# Side-chain swaps in an antibody Fv against a ubiquitin related modifier 1 family protein

Target, from Ruminiclostridium papyrosolvens: MVNVEVSKAICDIGTRQIENSNITISEMLNLLSQESEVFRRNVFTEENEISSHILIFVNSSDYRAKGGADYVLNDNDDIKILALLGGG

Starting Fv: VH: EVQLVESGGGLVQPGGSLRLSCAASGFTLDDYFIHWVRQAPGKGLEWVASIHPRYGIISYADSVKGRFTISADTSKNTAYLQMNSLRAEDTAVYYCARSKPKIIPEELALVPGEFEYWGQGTLVTVSS VL: DIQMTQSPSSLSASVGDRVTITCRASQSIDDLLAWYQQKPGKAPKLLIYSASTLQSGVPSRFSGSRSGTDFTLTISSLQPEDFATYYCQQTYDVLSTFGQGTKVEIK

Structure prediction before any mutation:
């Protein structure tokens, strides 16, 4: 079970629990984007890259220190997706 | 002790270029926002650009977008402001400043925080 | 952009006076406002952050308060060393903005 908390500045979907811990950060972001178009627009650029004003923390560490978007989620991971205010 | 030291200011003609440096000591540059703030003679403070090296965050004021580039060399613990296509209105004392990002917990939003340490400033004069 | 409207632009006061400087934000910024003091030829110095928290080493005659989007810096008893220009700054978003400044002259 993986907890994913999403900033209200991105999308008002709150906390999600993901039962499949064998997916990557990239796959997780795509699942949330399928659930919410607002999430997709705020997280991804038109070129389908992660926006520079989005931060993703895995157990309080920036995901880039853990291998980036290819990091594979583990059981009990705590994921926080934050937005920089005023970015862009 | 935390210190920021700007350098690289000088006299330059309109259309010219100049690179400013902000040498940091007493802290690891990549853990903080570094900001450039300028002050034209007799005028107020104007934010110019910000960088957070670890998070890959770069932001510019509209007045400098496309002309200025902020960067950092974490191996030298130094931030830079490359200024191209300089104009008379860019004449100012340029300060660098540090802030620690804050998280608004209820919103999971990142904000820049207060500018707790400032350098002494370096003067840039753009004159024909 | 979040605009910060600071008033007055200048004031003249005597030693011992109570001085009040105000800033208004064009939108809600929570308590994310800082106050700076700048003396001639020097860099700004942080006085107050989070609207009301006094920075270490700043005299207790300085205080800050908030009412909605209105923010106030108060100097309870003006001293000769308080001759300076004061700036507010919203610290809510990265496109940071300062008030235009308040020059305090001691007379």
């Amino acid at each position: 079970m993986v907890n994913v908390e999403v900033s209200k500045a991105i999308c008002d979907i709150g906390t999600r629990q993901i039962e499949n811990s064998n997916i990557t950060i990239s796959e997780m972001l795509n699942l949330l984007s399928q659930e919410s178009e607002v999430f997709r627009r705020n997280v991804f650029t038109e070129e389908n890259e992660i926006s520079s004003h989005i931060l993703i923390f895995v157990n309080s560490s920036d995901y880039r220190a853990k291998g980036g978007a290819d990091y594979v989620l583990n059981d009990n991971d705590d994921i926080k997706i934050l937005a920089l205010l005023g970015g862009g | 002790e935390v210190q920021l030291v700007e350098s690289g200011g000088g006299l330059v003609q309109p259309g010219g270029s100049l690179r400013l440096s902000c040498a940091a000591s007493g802290f690891t540059l990549d853990d903080y926002f570094i900001h450039w703030v300028r002050q034209a003679p007799g005028k107020g403070l104007e934010w110019v650009a910000s960088i957070h090296p670890r998070y890959g965050i770069i932001s510019y004021a509209d007045s400098v977008k496309g002309r200025f580039t902020i960067s950092a060399d974490t191996s030298k613990n130094t931030a830079y402001l490359q200024m191209n296509s300089l104009r008379a209105e860019d004449t100012a004392v340029y300060y660098c400043a540090r802030s620690k990002p804050k998280i608004i917990p209820e919103e999971l939003a990142l904000v820049p925080g207060e500018f707790e340490y400032w350098g002494q400033g370096t003067l840039v004069t753009v004159s024909s | 952009d979040i605009q910060m409207t600071q008033s007055p632009s200048s004031l003249s006061a005597s030693v011992g006076d109570r001085v009040t400087i105000t800033c208004r934000a064009s939108q809600s910024i929570d308590d994310l406002l800082a106050w700076y003091q700048q003396k001639p030829g020097k860099a700004p110095k942080l006085l107050i952050y989070s609207a009301s928290t006094l920075q270490s080493g700043v005299p207790s005659r300085f205080s800050g308060s908030r009412s909605g989007t209105d923010f106030t810096l108060t100097i309870s008893s003006l001293q000769p060393e308080d001759f300076a220009t004061y700036y507010c700054q919203q610290t809510y978003d990265v496109l940071s903005t300062f008030g235009q400044g308040t020059k305090v002259e001691i007379k």

The site on this ubiquitin related modifier 1 family protein includes strand residues E5, V6, L55, F57 and L82 to L84, helical R64, and the tail beginning at L85. The Fv meets it with CDR-H2, CDR-H3 and CDR-L3. Binder residues are marked VH or VL and numbered sequentially along each chain.

All structures and outcomes here are computed predictions, not measurements. Each design is compared with the parent sequence, meaning the best one so far.

## Design 1: VH Y55R + VH I57F

Problem: Would you expect VH Y55R + VH I57F to help the binder engage the target?

Solution: No, the pair is predicted to hinder engagement. In the parent's CDR-H2, VH Y55 lies against target L55 and F57, and VH I57 also meets target L55. The variant cannot be placed reliably. A charge or extra bulk may suit this hydrophobic patch poorly, but neither swap is tested alone.

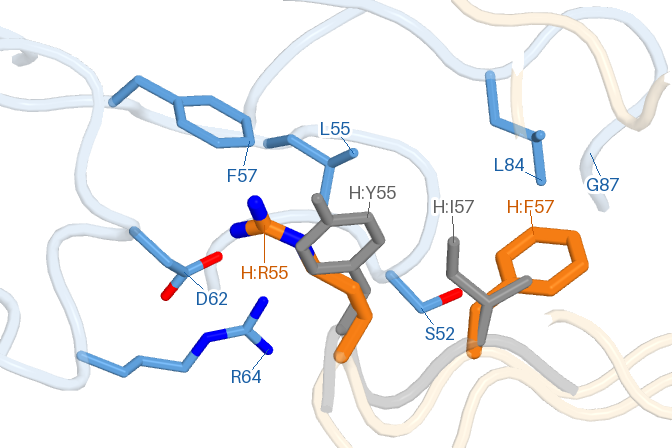
VH Y55R + VH I57F overlaid on the parent's pose near target L55, F57 and R64, with old side chains gray, new ones orange and target residues blue. The close-ups each come from a single predicted structure, whose polar contacts are dashed; the text goes by what most predictions agree on, which may be fewer bonds.

## Design 2: VH K100T + VL D93S

Problem: Is binding impaired by VH K100T + VL D93S?

Solution: Yes, predicted binding is impaired. VH K100 in CDR-H3 has no lasting target contact, whereas VL D93 in CDR-L3 rests against target L85 and G86. Shortening it could weaken the hold on the tail, though the variant's pose is too uncertain to tell.

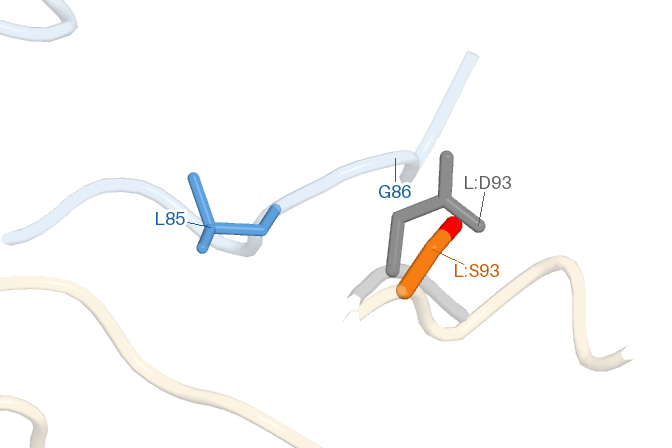
VL D93S beside target L85 and G86.

## Design 3: VH E107N + VL L95V

Problem: Does VH E107N + VL L95V improve complementarity at the interface?

Solution: No, modelled binding worsens. The backbone of VH E107 in CDR-H3 hydrogen-bonds to target S7 and K8, while VL L95 in CDR-L3 grazes target G86. No dependable pose emerges, and these contacts do not explain the loss.

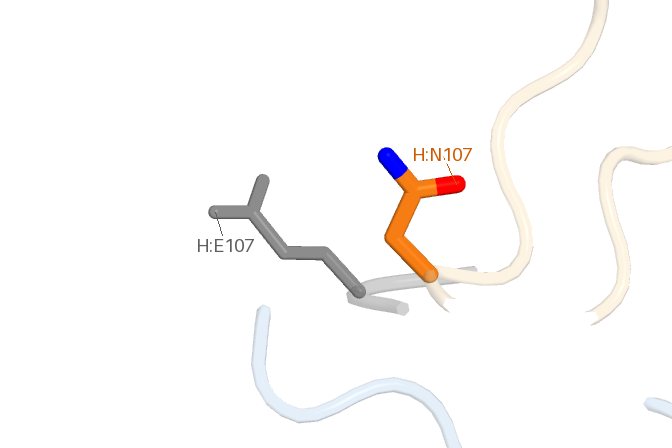
VH E107N, with no target residue near enough to draw.

## Design 4: VH A109V

Problem: Should I expect VH A109V to leave binding intact, or change it?

Solution: Expect a change for the better. Like alanine, valine at this CDR-H3 position sits against target L85. Its neighbor VH L108 gains contacts with target K80 and L82, while VH E107 loses its backbone bond to target K8 and VH V111 leaves target L85. The branched side chain may seat the loop better along the target's strand. This design becomes the parent sequence.

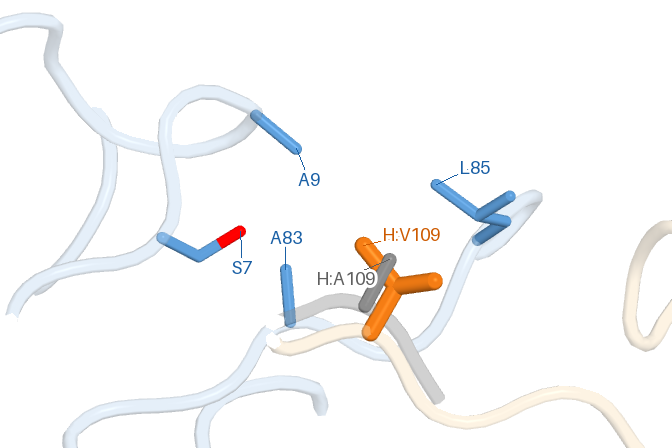
VH A109V among target S7, A9, A83 and L85.

## Design 5: VL D31S

Problem: Could you tell me whether VL D31S improves affinity?

Solution: No, predicted affinity is about steady. Neither aspartate nor serine at this CDR-L1 position keeps contact with the target, so the charge seems to matter little. The parent sequence stays.

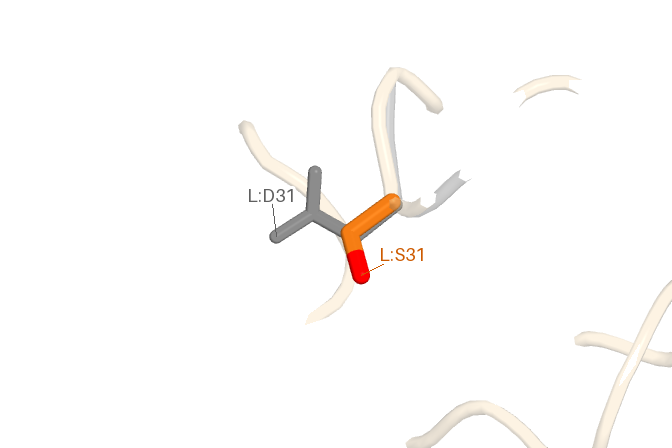
VL D31S, with no target residue close by.

## Design 6: VH R54I

Problem: True or false: relative to the parent sequence, VH R54I would favor binding.

Solution: False; computed binding is essentially unaffected. Arginine at this CDR-H2 position only brushes target D62 and R64, and isoleucine brushes target R64 alone. Such marginal contacts apparently contribute little, and the swap is not kept.

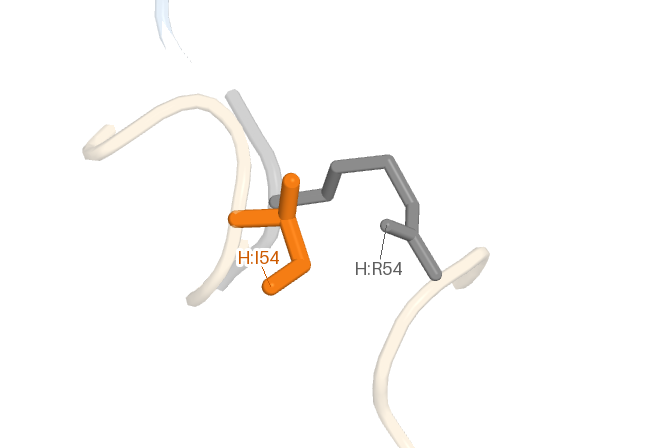
VH R54I, with no target residue in drawing range.

## Design 7: VH V109A + VL D93S

Problem: Would you expect VH V109A + VL D93S to help engagement?

Solution: No, it should hinder engagement, according to the prediction. VH A109 still meets target L85, and the two contacts lost in design 4 return. However, VL S93 only skims target L85 and G86, and VH Y55 loses a contact with target D62. Undoing a helpful swap and loosening the hold on the tail could both contribute.

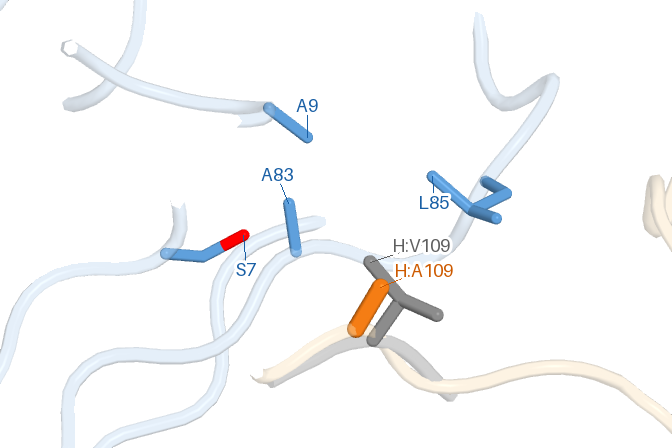
VH V109A among target S7, A9, A83 and L85.

## Design 8: VH R54S + VH L108F

Problem: Is binding impaired by VH R54S + VH L108F?

Solution: Yes, predicted binding is severely impaired. VH R54 is peripheral, but VH L108 nestles among target E5, V6, S7, K80 and L82, with backbone hydrogen bonds to target S7 and A83. The variant has no reliable pose. Since VH position 54 tolerates isoleucine, the likelier cause is a rigid ring that fits leucine's space poorly.

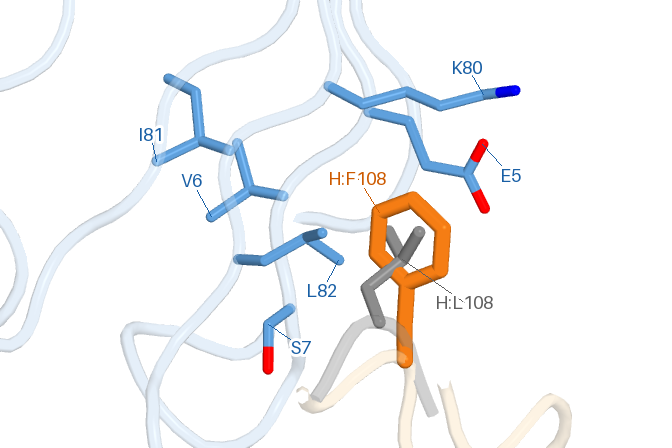
VH L108F beside target E5, V6, S7, K80 and L82.

## Design 9: VH E107D + VL L95P

Problem: Does VH E107D + VL L95P improve the fit at the interface?

Solution: No, modelled binding worsens. VH D107 keeps the backbone bond to target S7, but VL P95 gives up leucine's light touch on target G86, and VH L108 loses target L82. A shorter acid or a constraining proline might shift the loops; their effects cannot be separated.

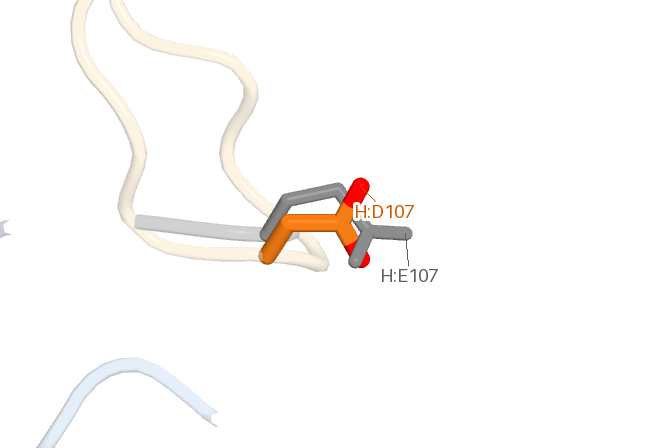
VH E107D, with no target residue near enough to draw.

## Design 10: VH L108M

Problem: Should I expect VH L108M to leave binding intact, or change it?

Solution: Expect a change for the worse. Methionine reaches the same five target residues as leucine and keeps both backbone bonds, so the contacts offer no explanation. Leucine's compact, branched shape may fill the space better than a flexible, unbranched chain.

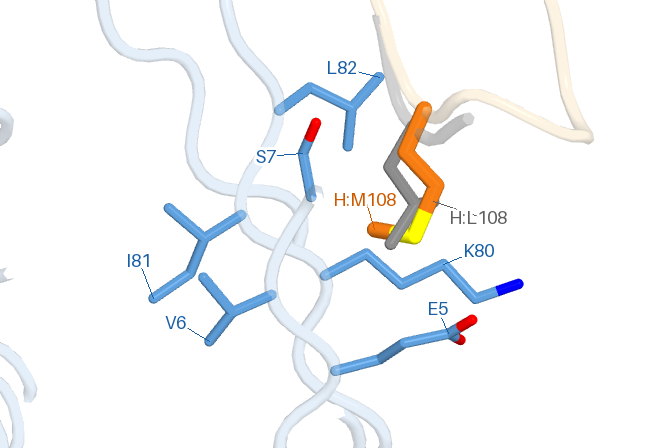
VH L108M beside target E5, V6, S7, K80 and L82.

## Design 11: VH Y55F + VH L110W

Problem: Could you tell me whether VH Y55F + VH L110W improves affinity?

Solution: No, predicted affinity drops. VH F55 retains target L55, D62 and the backbone bond to target R64, but trades packing against target F57 for R64. In CDR-H3, VH W110 keeps leucine's contacts with target L55 and L84 and adds A83. VH V111 regains target L85, while VH I103 loses target L82. The missing hydroxyl or the bulky indole may disturb packing across the strands.

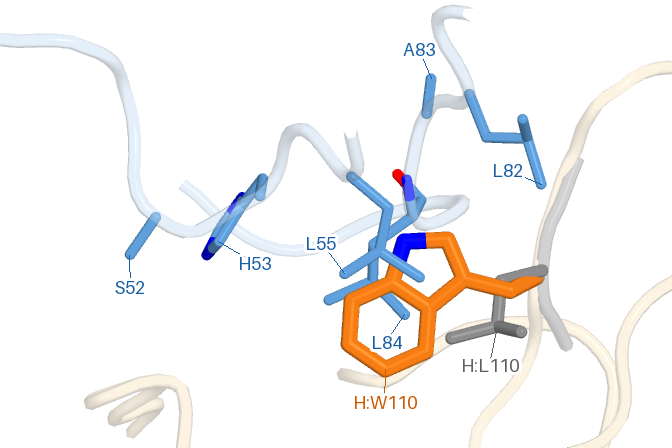
VH L110W near target L55, L82, A83 and L84.

## Design 12: VL L32Y + VL V94I

Problem: True or false: VL L32Y + VL V94I would favor binding.

Solution: False; it is predicted to disfavor binding strongly. VL L32 in CDR-L1 makes no persistent contact. VL V94 in CDR-L3 lies against target L84 and G86 and pairs its backbone with target L85. Both swaps add bulk, but without a trustworthy pose the large loss is unexplained.

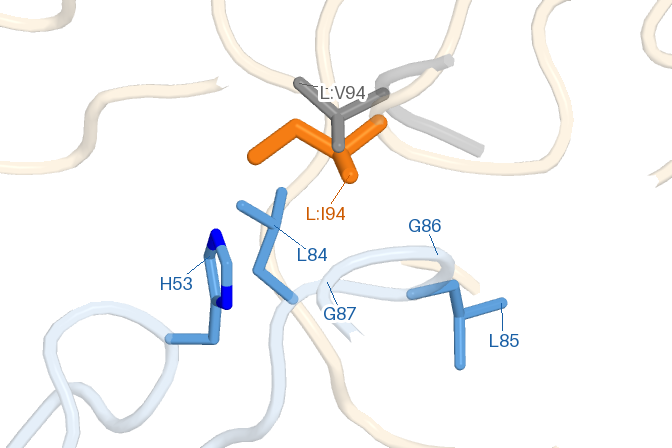
VL V94I overlaid on the parent's pose near target H53 and L84 to G87.

## Design 13: VH R54K + VH K100D

Problem: Would you expect VH R54K + VH K100D to help engagement?

Solution: Yes, it is predicted to help. VH K54 just brushes target R64, losing arginine's faint contact with target D62, and VH D100 stays off the target as lysine does. Direct contacts do not explain the gain, which might reflect altered charge or loop shape. Both swaps enter the parent sequence.

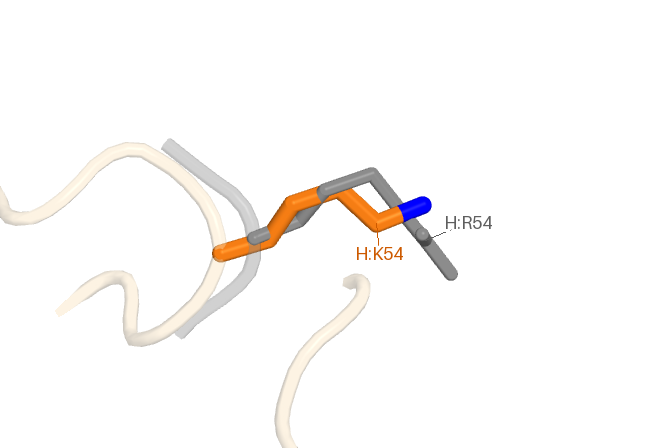
VH R54K, with no target residue close by.

## Design 14: VH Y55K + VH L108S

Problem: Is binding impaired by VH Y55K + VH L108S?

Solution: Yes, computed binding is greatly impaired, and the variant cannot be positioned with confidence. Lysine replaces the ring lying on target L55 and F57, while small, polar serine replaces the leucine between target V6 and L82. Stripping nonpolar packing from two patches at once is a plausible cause.

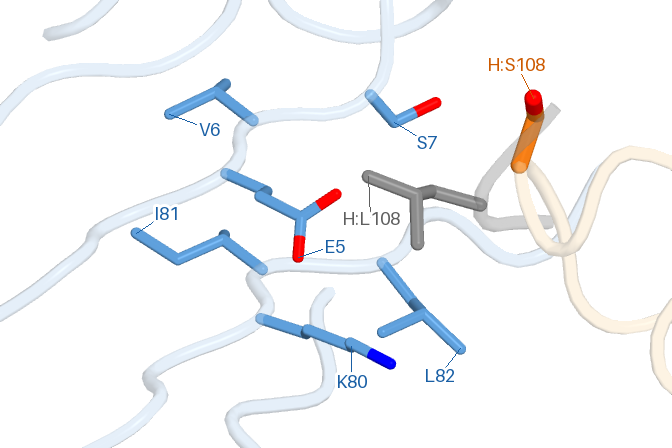
VH L108S overlaid on the parent's pose near target E5, V6, S7, K80 and L82.

## Design 15: VH S59D + VL V94I

Problem: Does VH S59D + VL V94I improve complementarity?

Solution: Yes, modelled binding improves. In CDR-H2, VH D59 keeps serine's hydrogen bond to target H53 and now also packs against it; a carboxylate is a natural partner for histidine. VL I94 preserves valine's contacts with target L84, L85 and G86, and VL L95 gains target G87. Neither swap can take sole credit, and both join the parent sequence.

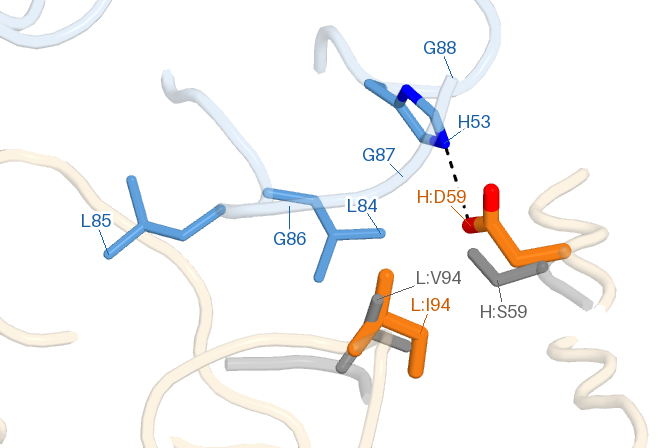
VH S59D + VL V94I near target H53 and L84 to G88.

## Design 16: VH V111I + VL L32Y

Problem: Should I expect VH V111I + VL L32Y to leave binding intact, or change it?

Solution: Expect it to stay roughly intact. In CDR-H3, VH I111 reaches target L85, which the parent's valine does not, and VH L110 regains a backbone bond to that residue. VL Y32, like leucine, stays clear of the target. Added contacts bring no evident benefit, so the parent sequence stays. Both swaps from design 12 are present here, suggesting that their effect depends on the surrounding sequence.

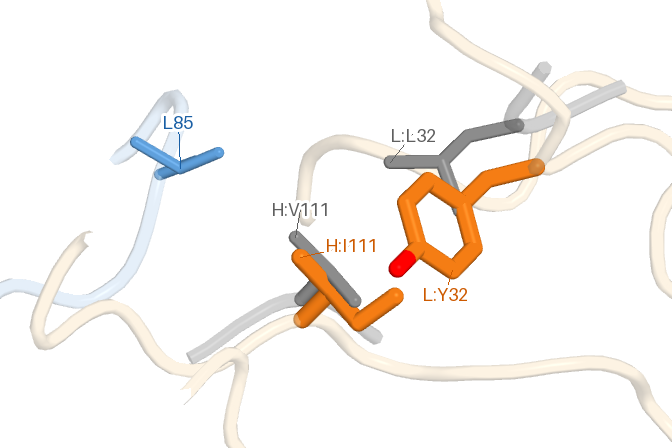
VH V111I + VL L32Y, with target L85.

## Design 17: VH D59Y + VL D93L

Problem: Could you tell me whether VH D59Y + VL D93L improves affinity?

Solution: No, predicted affinity drops. VH Y59 lies against target L84 and G86, giving up aspartate's hydrogen bond and packing with target H53. VL L93 keeps target L85 but loses G86. The new nonpolar surface apparently fails to replace what the two aspartates provide.

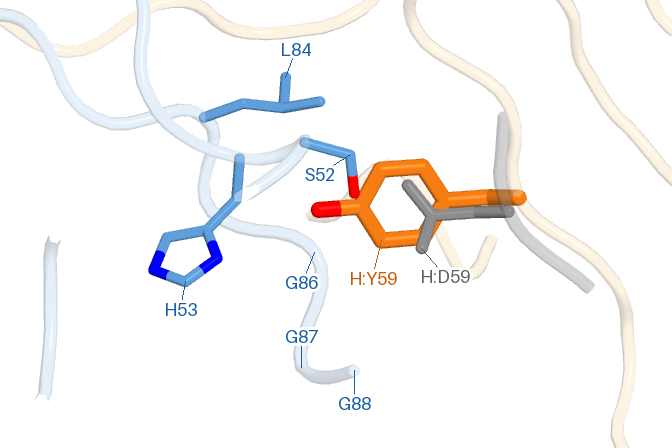
VH D59Y near target H53, L84 and G86.

## The resulting Fv

The best overall is design 15, carrying VH R54K + VH S59D + VH K100D + VH A109V + VL V94I. Its predicted binding is far better than that of the starting Fv, although confidence in the modelled interface is only moderate.

Final Fv: VH: EVQLVESGGGLVQPGGSLRLSCAASGFTLDDYFIHWVRQAPGKGLEWVASIHPKYGIIDYADSVKGRFTISADTSKNTAYLQMNSLRAEDTAVYYCARSDPKIIPEELVLVPGEFEYWGQGTLVTVSS VL: DIQMTQSPSSLSASVGDRVTITCRASQSIDDLLAWYQQKPGKAPKLLIYSASTLQSGVPSRFSGSRSGTDFTLTISSLQPEDFATYYCQQTYDILSTFGQGTKVEIK

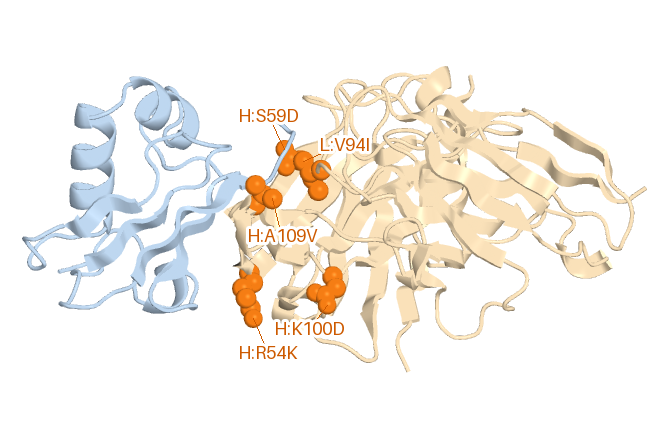
The final complex, with the target pale blue, the binder pale orange and side chains that differ from the start as orange spheres.

## What this target wants from a binder

The predictions favor aliphatic CDR-H3 side chains along the target's last strand and tail. Single swaps give the clearest evidence: leucine over methionine at VH 108, near target V6 and L82, and valine over alanine at VH 109, against target L85. VH I103 and VH L110 extend this packing, while VH L108 and VH L110 bond to the backbone of target A83.

In CDR-H2, the predictions favor tyrosine at VH 55, over target L55 and F57, and aspartate at VH 59, facing target H53. The tail is held by VL Y92, D93, I94 and L95. VH K54 and VH D100 are favored together despite little contact. These preferences, where tested, rest on paired swaps and are less certain.

The changes to avoid are those found in designs with poorer predicted binding: replacing VH Y55 or VH L108, putting large rings at VH 57, 59 or 110, and exchanging VH E107, VL D93 or VL L95 for the alternatives tried here.